# Designing an antibody Fv against the ttgABC operon repressor

A glutamate sits beside a tryptophan on a helix of the toluene efflux pump ttgABC operon repressor from Alphaproteobacteria, offering a binder a negative charge next to an aromatic surface. The structures and binding outcomes described here all come from computation, and none has been measured.

Target sequence: MKATSKPRRTQAERSAATQARILEAAQFLIVDQGLAHTSTQDIARQARVSRGAMLHHFPSRKELIQAAYAEMLRKEAYLLRSFTRTLQPGQNRLKALTEYIWERYQSGIFQVSMDYLSEARVNESELAYVAAESQKFNEALNDVWHIELAAFGCAADIRQAMMNEFMCLVRGMAFQSQWRDDPAYFQNMLQNWLLRARSTLIPAKTAE

Starting Fv: VH: DVQLQESGPSLVKPSQTLSLTCSVTGDSISSGRWSWIRKFPGNRLEYMGYVNKGGLTFYNPSLKSRISITRDTSKNQYYLDLNSVTTEDTATYYCANLSRGYWGQGTLVTVSA VL: DIVLTQSPATLSVTPGNSVSLSCRASQSVFFYLHWYQQKSHESPRLLIKAAWIQASGIPSRFSGSGSGTDFTLSINSVETEDFGMYFCQQRVTAPYTFGGGTKLEIK

H: and L: mark the binder's heavy and light chains, and target residues have no prefix. Numbering runs sequentially along each chain.

At the start, that glutamate, Glu103, forms a salt bridge with H:Arg33 and a hydrogen bond with H:Tyr50. H:Leu56 nestles among Trp102, Gln106, Pro183 and Phe186, while CDR-L1 lies across helical residues including Glu24, Lys75 and Tyr78. Each step mutates the reference, meaning the best design so far, and its mutations carry forward only if it ranks higher.

## H:G54W/L:T93G/L:A94G

What happens when CDR-H2 gains a tryptophan and CDR-L3 two glycines? The design ranks far lower. H:Gly54 originally skims the Arg180–Pro183 loop, while L:Thr93 and L:Ala94 brush the helix around Glu103. The variant cannot be placed reliably, so crowding by tryptophan and a floppier CDR-L3 are only possible causes.

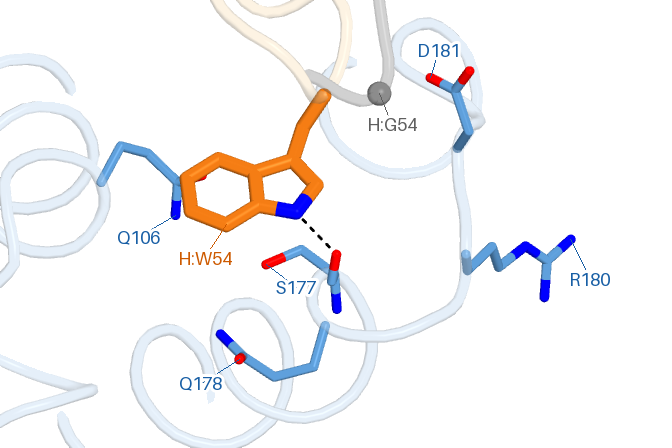
H:G54W is shown near Gln178, Arg180 and Asp181, with the old side chain gray, the new one orange and target residues blue. The close-ups each come from a single predicted structure, whose polar contacts are dashed; a bond that most other predictions lack is treated as absent in the text.

## H:K53Q/L:Y32W/L:T93V

How does the Fv fare with one less charge, a larger ring and a valine? Computed binding goes down. In CDR-H2, H:Gln53 lacks the lysine's hydrogen bond to the Gln178 backbone. In CDR-L1, L:Trp32 keeps the tyrosine's bond to Glu24 but loses Lys75. These losses may outweigh the new nonpolar contact between L:Val93 and Leu79.

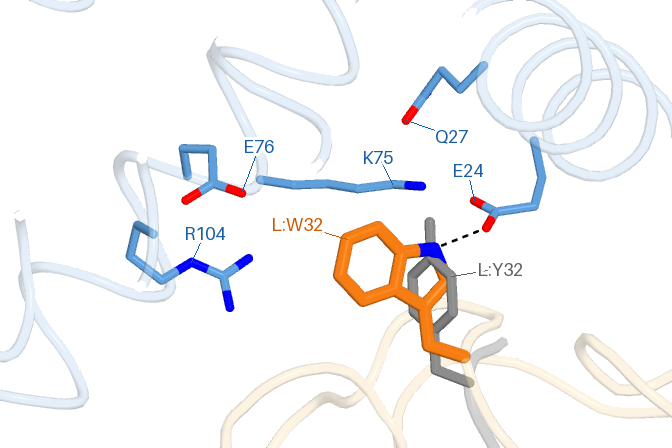
L:Y32W is shown with Glu24, Gln27 and Lys75.

## L:Y32I/L:I53N/L:V92F

What follows from a mutation in each light-chain CDR? The result is a large predicted loss. In the reference, L:Tyr32 hydrogen-bonds to Glu24 and Lys75, L:Ile53 grazes Arg48, and L:Val92 rests against Leu79. Isoleucine cannot supply the tyrosine's bonds, and phenylalanine may overfill the valine's space, but there is no dependable structure to check.

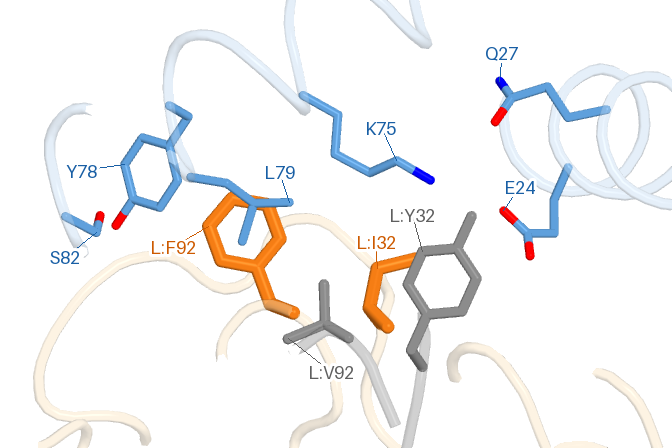
L:Y32I and L:V92F appear with Glu24, Lys75 and Leu79.

## L:F30V/L:F31L/L:Y32R

Can other side chains replace the aromatic run of CDR-L1? This set ranks far lower. L:Phe30 normally covers Lys75, Tyr78 and Leu79, L:Phe31 meets Ala20, and L:Tyr32 spans Glu24 and Lys75. The new arrangement is uncertain, though removing all these rings plausibly costs broad contact with the helices.

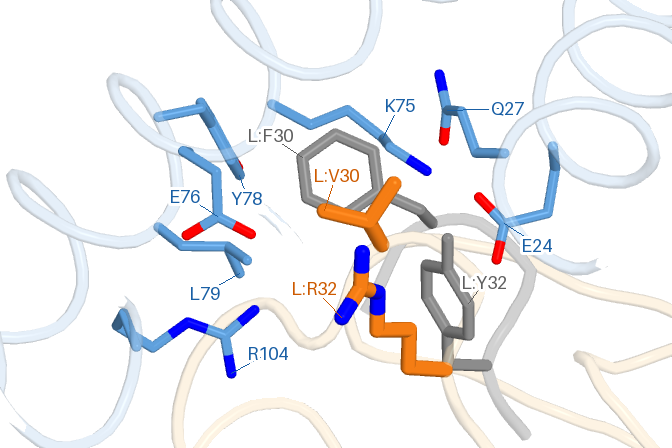
L:Y32R and L:F30V are drawn with Glu24, Lys75, Tyr78 and Leu79.

## L:S28T/L:F31Y

What do an extra methyl and hydroxyl do in CDR-L1? They bring a predicted loss. L:Thr28 stays against Tyr78 but lacks the serine's backbone hydrogen bond, and L:Tyr31 reaches Glu24 as well as Ala20. Nearby, L:Tyr32 loses its bond to Lys75. A new bond from L:Gln27 to Ser82 apparently does not compensate.

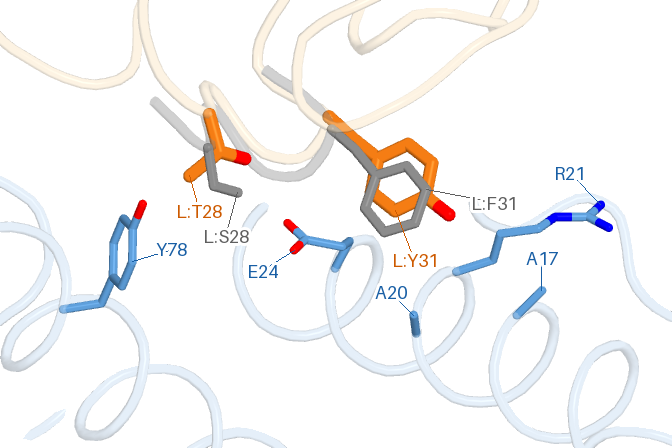
L:F31Y and L:S28T appear with Ala20, Glu24 and Tyr78.

## H:L56F/H:F58H

How does CDR-H2 take a phenylalanine and a histidine? Computed binding goes down sharply. H:Phe56 retains Trp102 and Gln106 but gives up Pro183 and Phe186, suggesting that a flat ring fits this patch less well than branched leucine. H:His58 only brushes Glu103, where its predecessor had no lasting contact. Either mutation could contribute.

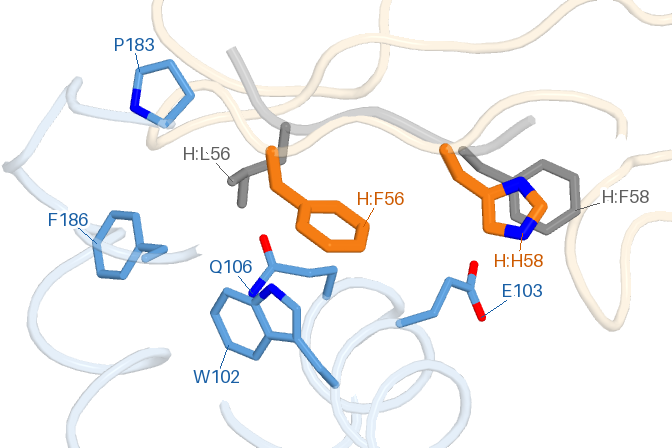
H:L56F and H:F58H are shown with Trp102, Glu103, Pro183 and Phe186.

## H:G55P/L:Y32W

What if the CDR-L1 tryptophan comes with a CDR-H2 proline? The pair ranks far lower. H:Gly55 lies at the edge of Asp181 and Pro183, where proline could restrict the binder loop's shape, and L:Y32W removes the tyrosine bonded to Glu24 and Lys75. The modelled complex is too uncertain to separate these effects.

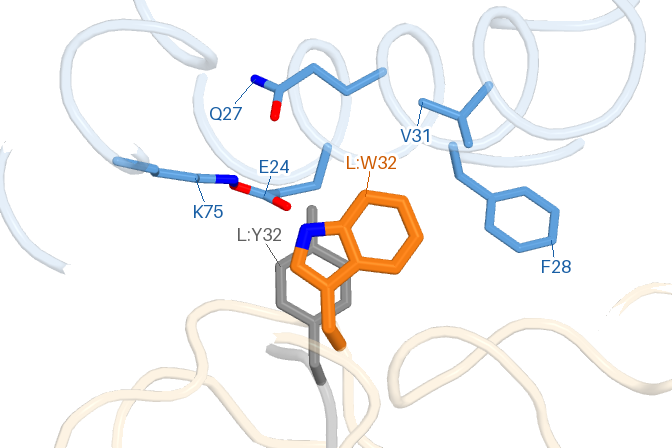
L:Y32W is drawn with Glu24, Phe28, Val31 and Lys75.

## L:S28V/L:F30N

Can polar and nonpolar character trade places in CDR-L1? Here the predicted loss is large. L:Ser28 and L:Phe30 both lie against Tyr78 in the reference. No trustworthy placement emerges for the variant, but small, polar asparagine is probably a poor cover for Tyr78 and Leu79.

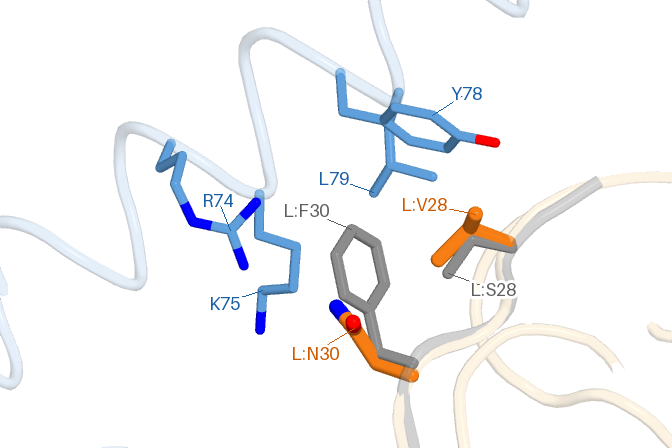
L:F30N and L:S28V are overlaid on the earlier design's pose, beside Lys75, Tyr78 and Leu79.

## H:K53R/L:R91I/L:T93V

What comes of an arginine in CDR-H2 and a more hydrophobic CDR-L3? The design ranks higher and becomes the reference, with all three mutations carried forward. H:Arg53 keeps the positive charge, lies along Ser177 and Gln178, and hydrogen-bonds to the backbone of Ser177 instead of Gln178. L:Val93 meets Leu79, a suitable nonpolar partner, although that contact also appeared in the lower-ranked H:K53Q/L:Y32W/L:T93V. Neither L:Arg91 nor L:Ile91 holds a steady contact, so any effect there is unexplained.

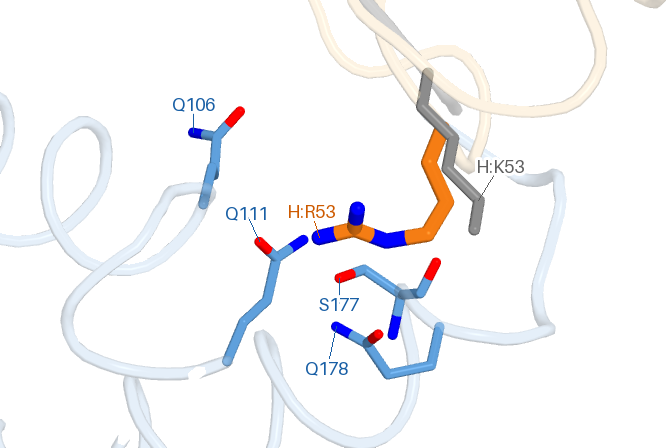
H:K53R is shown with Gln106, Ser177 and Gln178.

## H:R33Y/H:L56P

How do tyrosine in CDR-H1 and proline in CDR-H2 fare? Computed binding drops steeply. The H:Arg33 salt bridge to Glu103 disappears, and neutral H:Tyr33 merely grazes Gln106 and Ser107. H:Pro56 keeps Gln106 but loses Trp102 and Phe186. Both charge pairing and hydrophobic burial probably suffer.

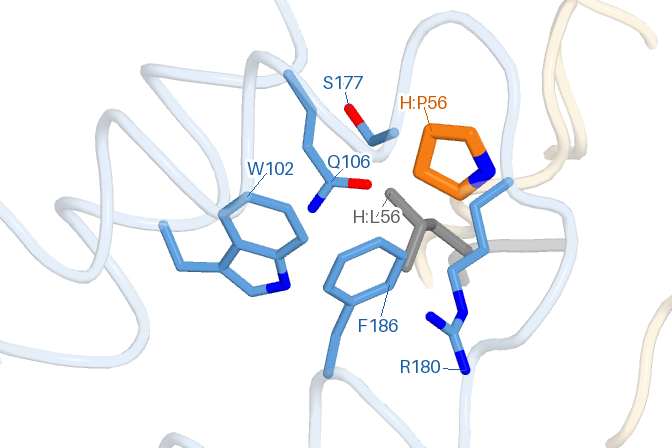
H:L56P appears with Trp102, Gln106 and Phe186.

## H:L56Y/L:F30Y/L:Y32M

What about two new tyrosines and a methionine? The variant ranks far below the reference. Its contacts cannot be assigned reliably. The added hydroxyls may be awkward where H:Leu56 met Trp102 and Phe186 and where L:Phe30 met Tyr78 and Leu79, while methionine is unlikely to reproduce the bonds from L:Tyr32 to Glu24 and Lys75.

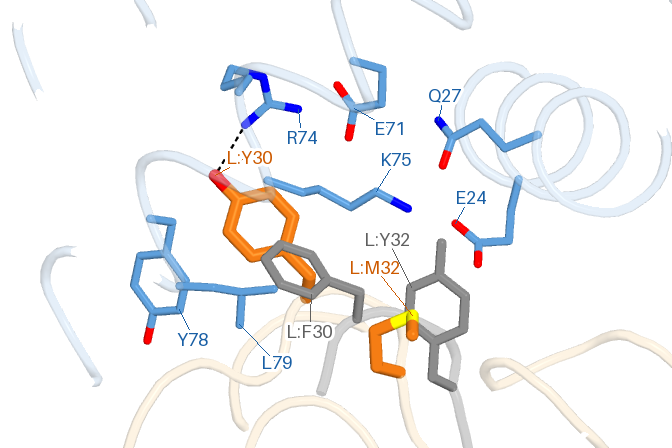
L:F30Y and L:Y32M are drawn with Glu24, Lys75 and Tyr78.

## L:S28N/L:F31L

How does CDR-L1 respond to asparagine and leucine? A large predicted loss follows. L:Asn28 keeps the backbone bond to Tyr78 without the serine's close packing, and L:Leu31 adds Glu24 to the phenylalanine's Ala20 and Arg21. The Fv shifts, gaining light-chain contacts with Arg9 and Ala17. Meanwhile H:Tyr50 loses its bond to Glu103, H:Arg53 its bond to Ser177 and H:Leu56 its contact with Gln106, which may be the greater cost.

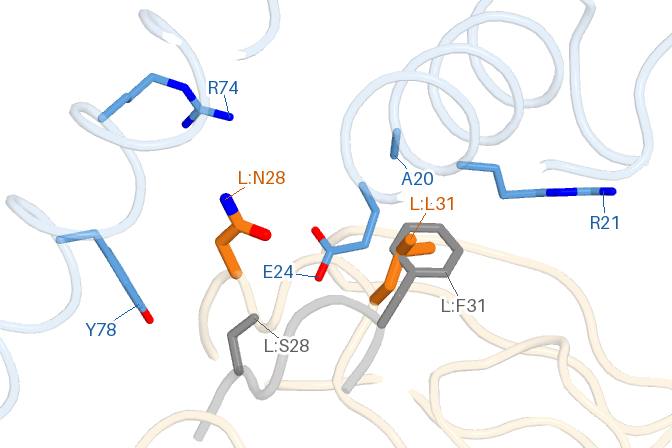
L:F31L and L:S28N appear with Ala20, Arg21, Glu24 and Tyr78.

## H:R33L/L:V93M

What do leucine in CDR-H1 and methionine in CDR-L3 bring? Computed binding goes down. L:Met93 extends beyond Leu79 to Ser82 and Phe83, but H:Leu33 cannot form the salt bridge with Glu103. The binder moves, and the bonds from H:Tyr50 to Glu103 and H:Arg53 to Ser177 break. The extra packing seems insufficient to offset these polar losses.

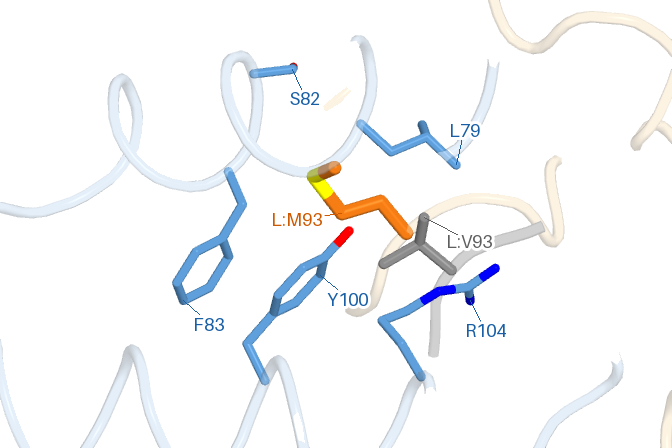
L:V93M is shown with Leu79, Ser82 and Phe83.

## L:Y32W/L:A51S

What if the CDR-L1 tryptophan comes with a CDR-L2 serine? This is a predicted gain, and both mutations join the reference. Where the tyrosine bonded to Glu24 and Lys75, L:Trp32 settles against Phe28 and Val31, a hydrophobic surface suited to its broad ring. L:Lys49 also reaches Phe28, L:Phe31 trades Ala20 for Gln27, and H:Arg33 adds Ser107, although H:Arg53 loses its Ser177 hydrogen bond.

L:Y32W has ranked lower with other partners, so its value appears to depend on context. L:Ser51, like the alanine it replaces, has no steady target contact and might act indirectly.

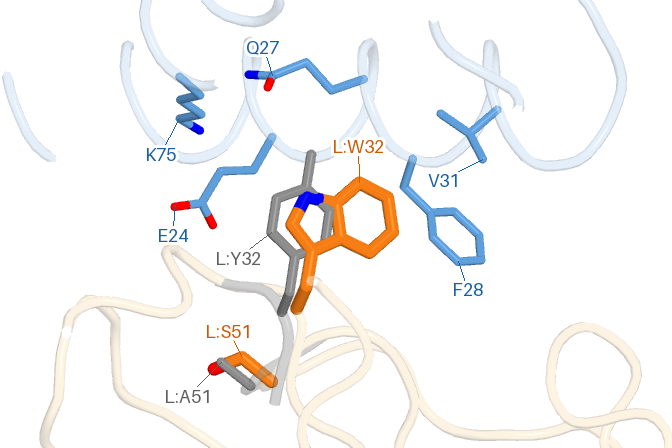
L:Y32W and L:A51S are drawn with Glu24, Phe28, Val31 and Lys75.

## L:F31M/L:K49Y

How do methionine in CDR-L1 and tyrosine in the framework compare? Together they rank far lower. L:Met31 contacts Ala20 and Arg21 instead of Glu24 and Gln27, and L:Tyr49 bonds to Gln46 in place of the lysine's contact with Phe28. L:Trp32 leaves Phe28 and Val31 for Glu24, so losing that hydrophobic patch is a likely cause.

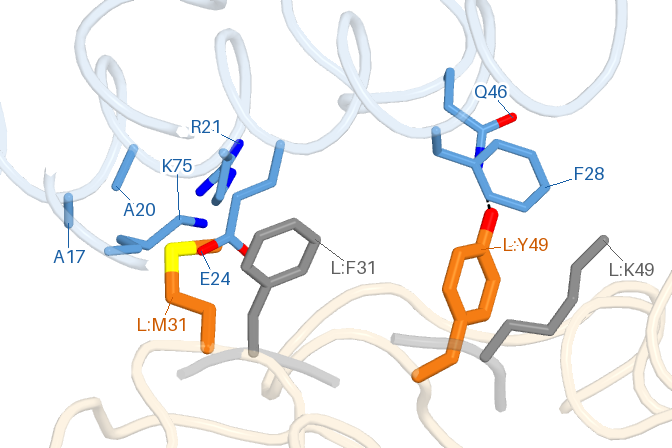
L:F31M and L:K49Y appear with Ala20, Arg21, Phe28 and Gln46.

## H:G55W/H:L56Q

What happens with tryptophan and glutamine side by side in CDR-H2? The design ranks lower. H:Trp55 bonds to Asp181 and leans on Pro183, both of which glycine only skimmed. H:Gln56 keeps Gln106 and bonds to Ser177 but gives up Trp102, Pro183 and Phe186, and H:Asn52 loses its bond to the Gln106 backbone. The new contacts apparently cannot replace those lost.

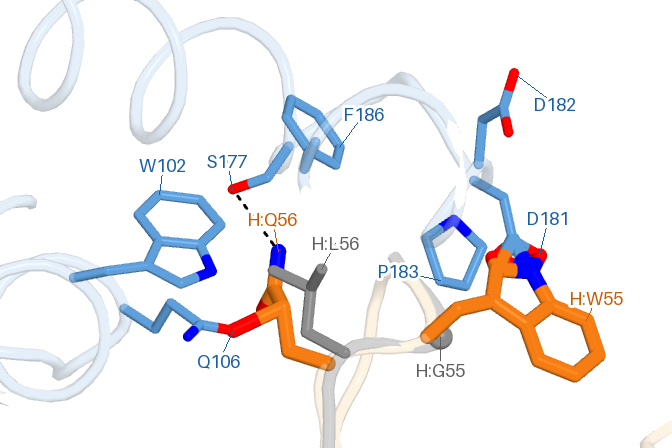
H:L56Q and H:G55W are shown with Trp102, Ser177, Asp181 and Phe186.

## The final design: H:K53R/L:Y32W/L:A51S/L:R91I/L:T93V

The best design overall is the one reached with L:Y32W/L:A51S. It ranks far higher than the start, and its interface is predicted with confidence.

Final Fv: VH: DVQLQESGPSLVKPSQTLSLTCSVTGDSISSGRWSWIRKFPGNRLEYMGYVNRGGLTFYNPSLKSRISITRDTSKNQYYLDLNSVTTEDTATYYCANLSRGYWGQGTLVTVSA VL: DIVLTQSPATLSVTPGNSVSLSCRASQSVFFWLHWYQQKSHESPRLLIKASWIQASGIPSRFSGSGSGTDFTLSINSVETEDFGMYFCQQIVVAPYTFGGGTKLEIK

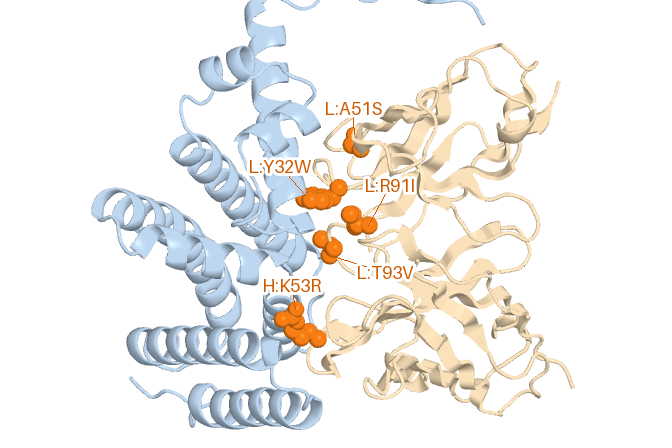
The whole final complex shows the target in pale blue and the binder in pale orange, with side chains that differ from the start as orange spheres.

## What this target wants from a binder

Every step combines mutations, so preferences at single positions are inferences. On the heavy chain, the predictions favor positively charged H:Arg33 and the hydroxyl of H:Tyr50 at Glu103, branched H:Leu56 against Trp102 and Phe186, and a long basic side chain such as H:Arg53 beside Ser177 and Gln178. Framework H:Arg71, never varied, pairs with Asp181.

On the light chain, they favor aromatic cover for the helices: L:Phe30 over Tyr78 and Leu79, L:Phe31 by Glu24 and Gln27, and L:Trp32 on Phe28 and Val31, accompanied by L:Ser51 and L:Lys49. The unchanged L:Trp52 lies against Arg21 and bonds to Glu24, while compact, nonpolar L:Val92 and L:Val93 meet Leu79.

The predictions disfavor designs that remove the Glu103 salt bridge, put a ring or polar group in place of H:Leu56, replace L:Ser28 or the CDR-L1 phenylalanines, or add bulk or rigidity at H:Gly54 and H:Gly55. New contacts elsewhere do not pay in these models when the interactions around Glu103 and Trp102 are given up.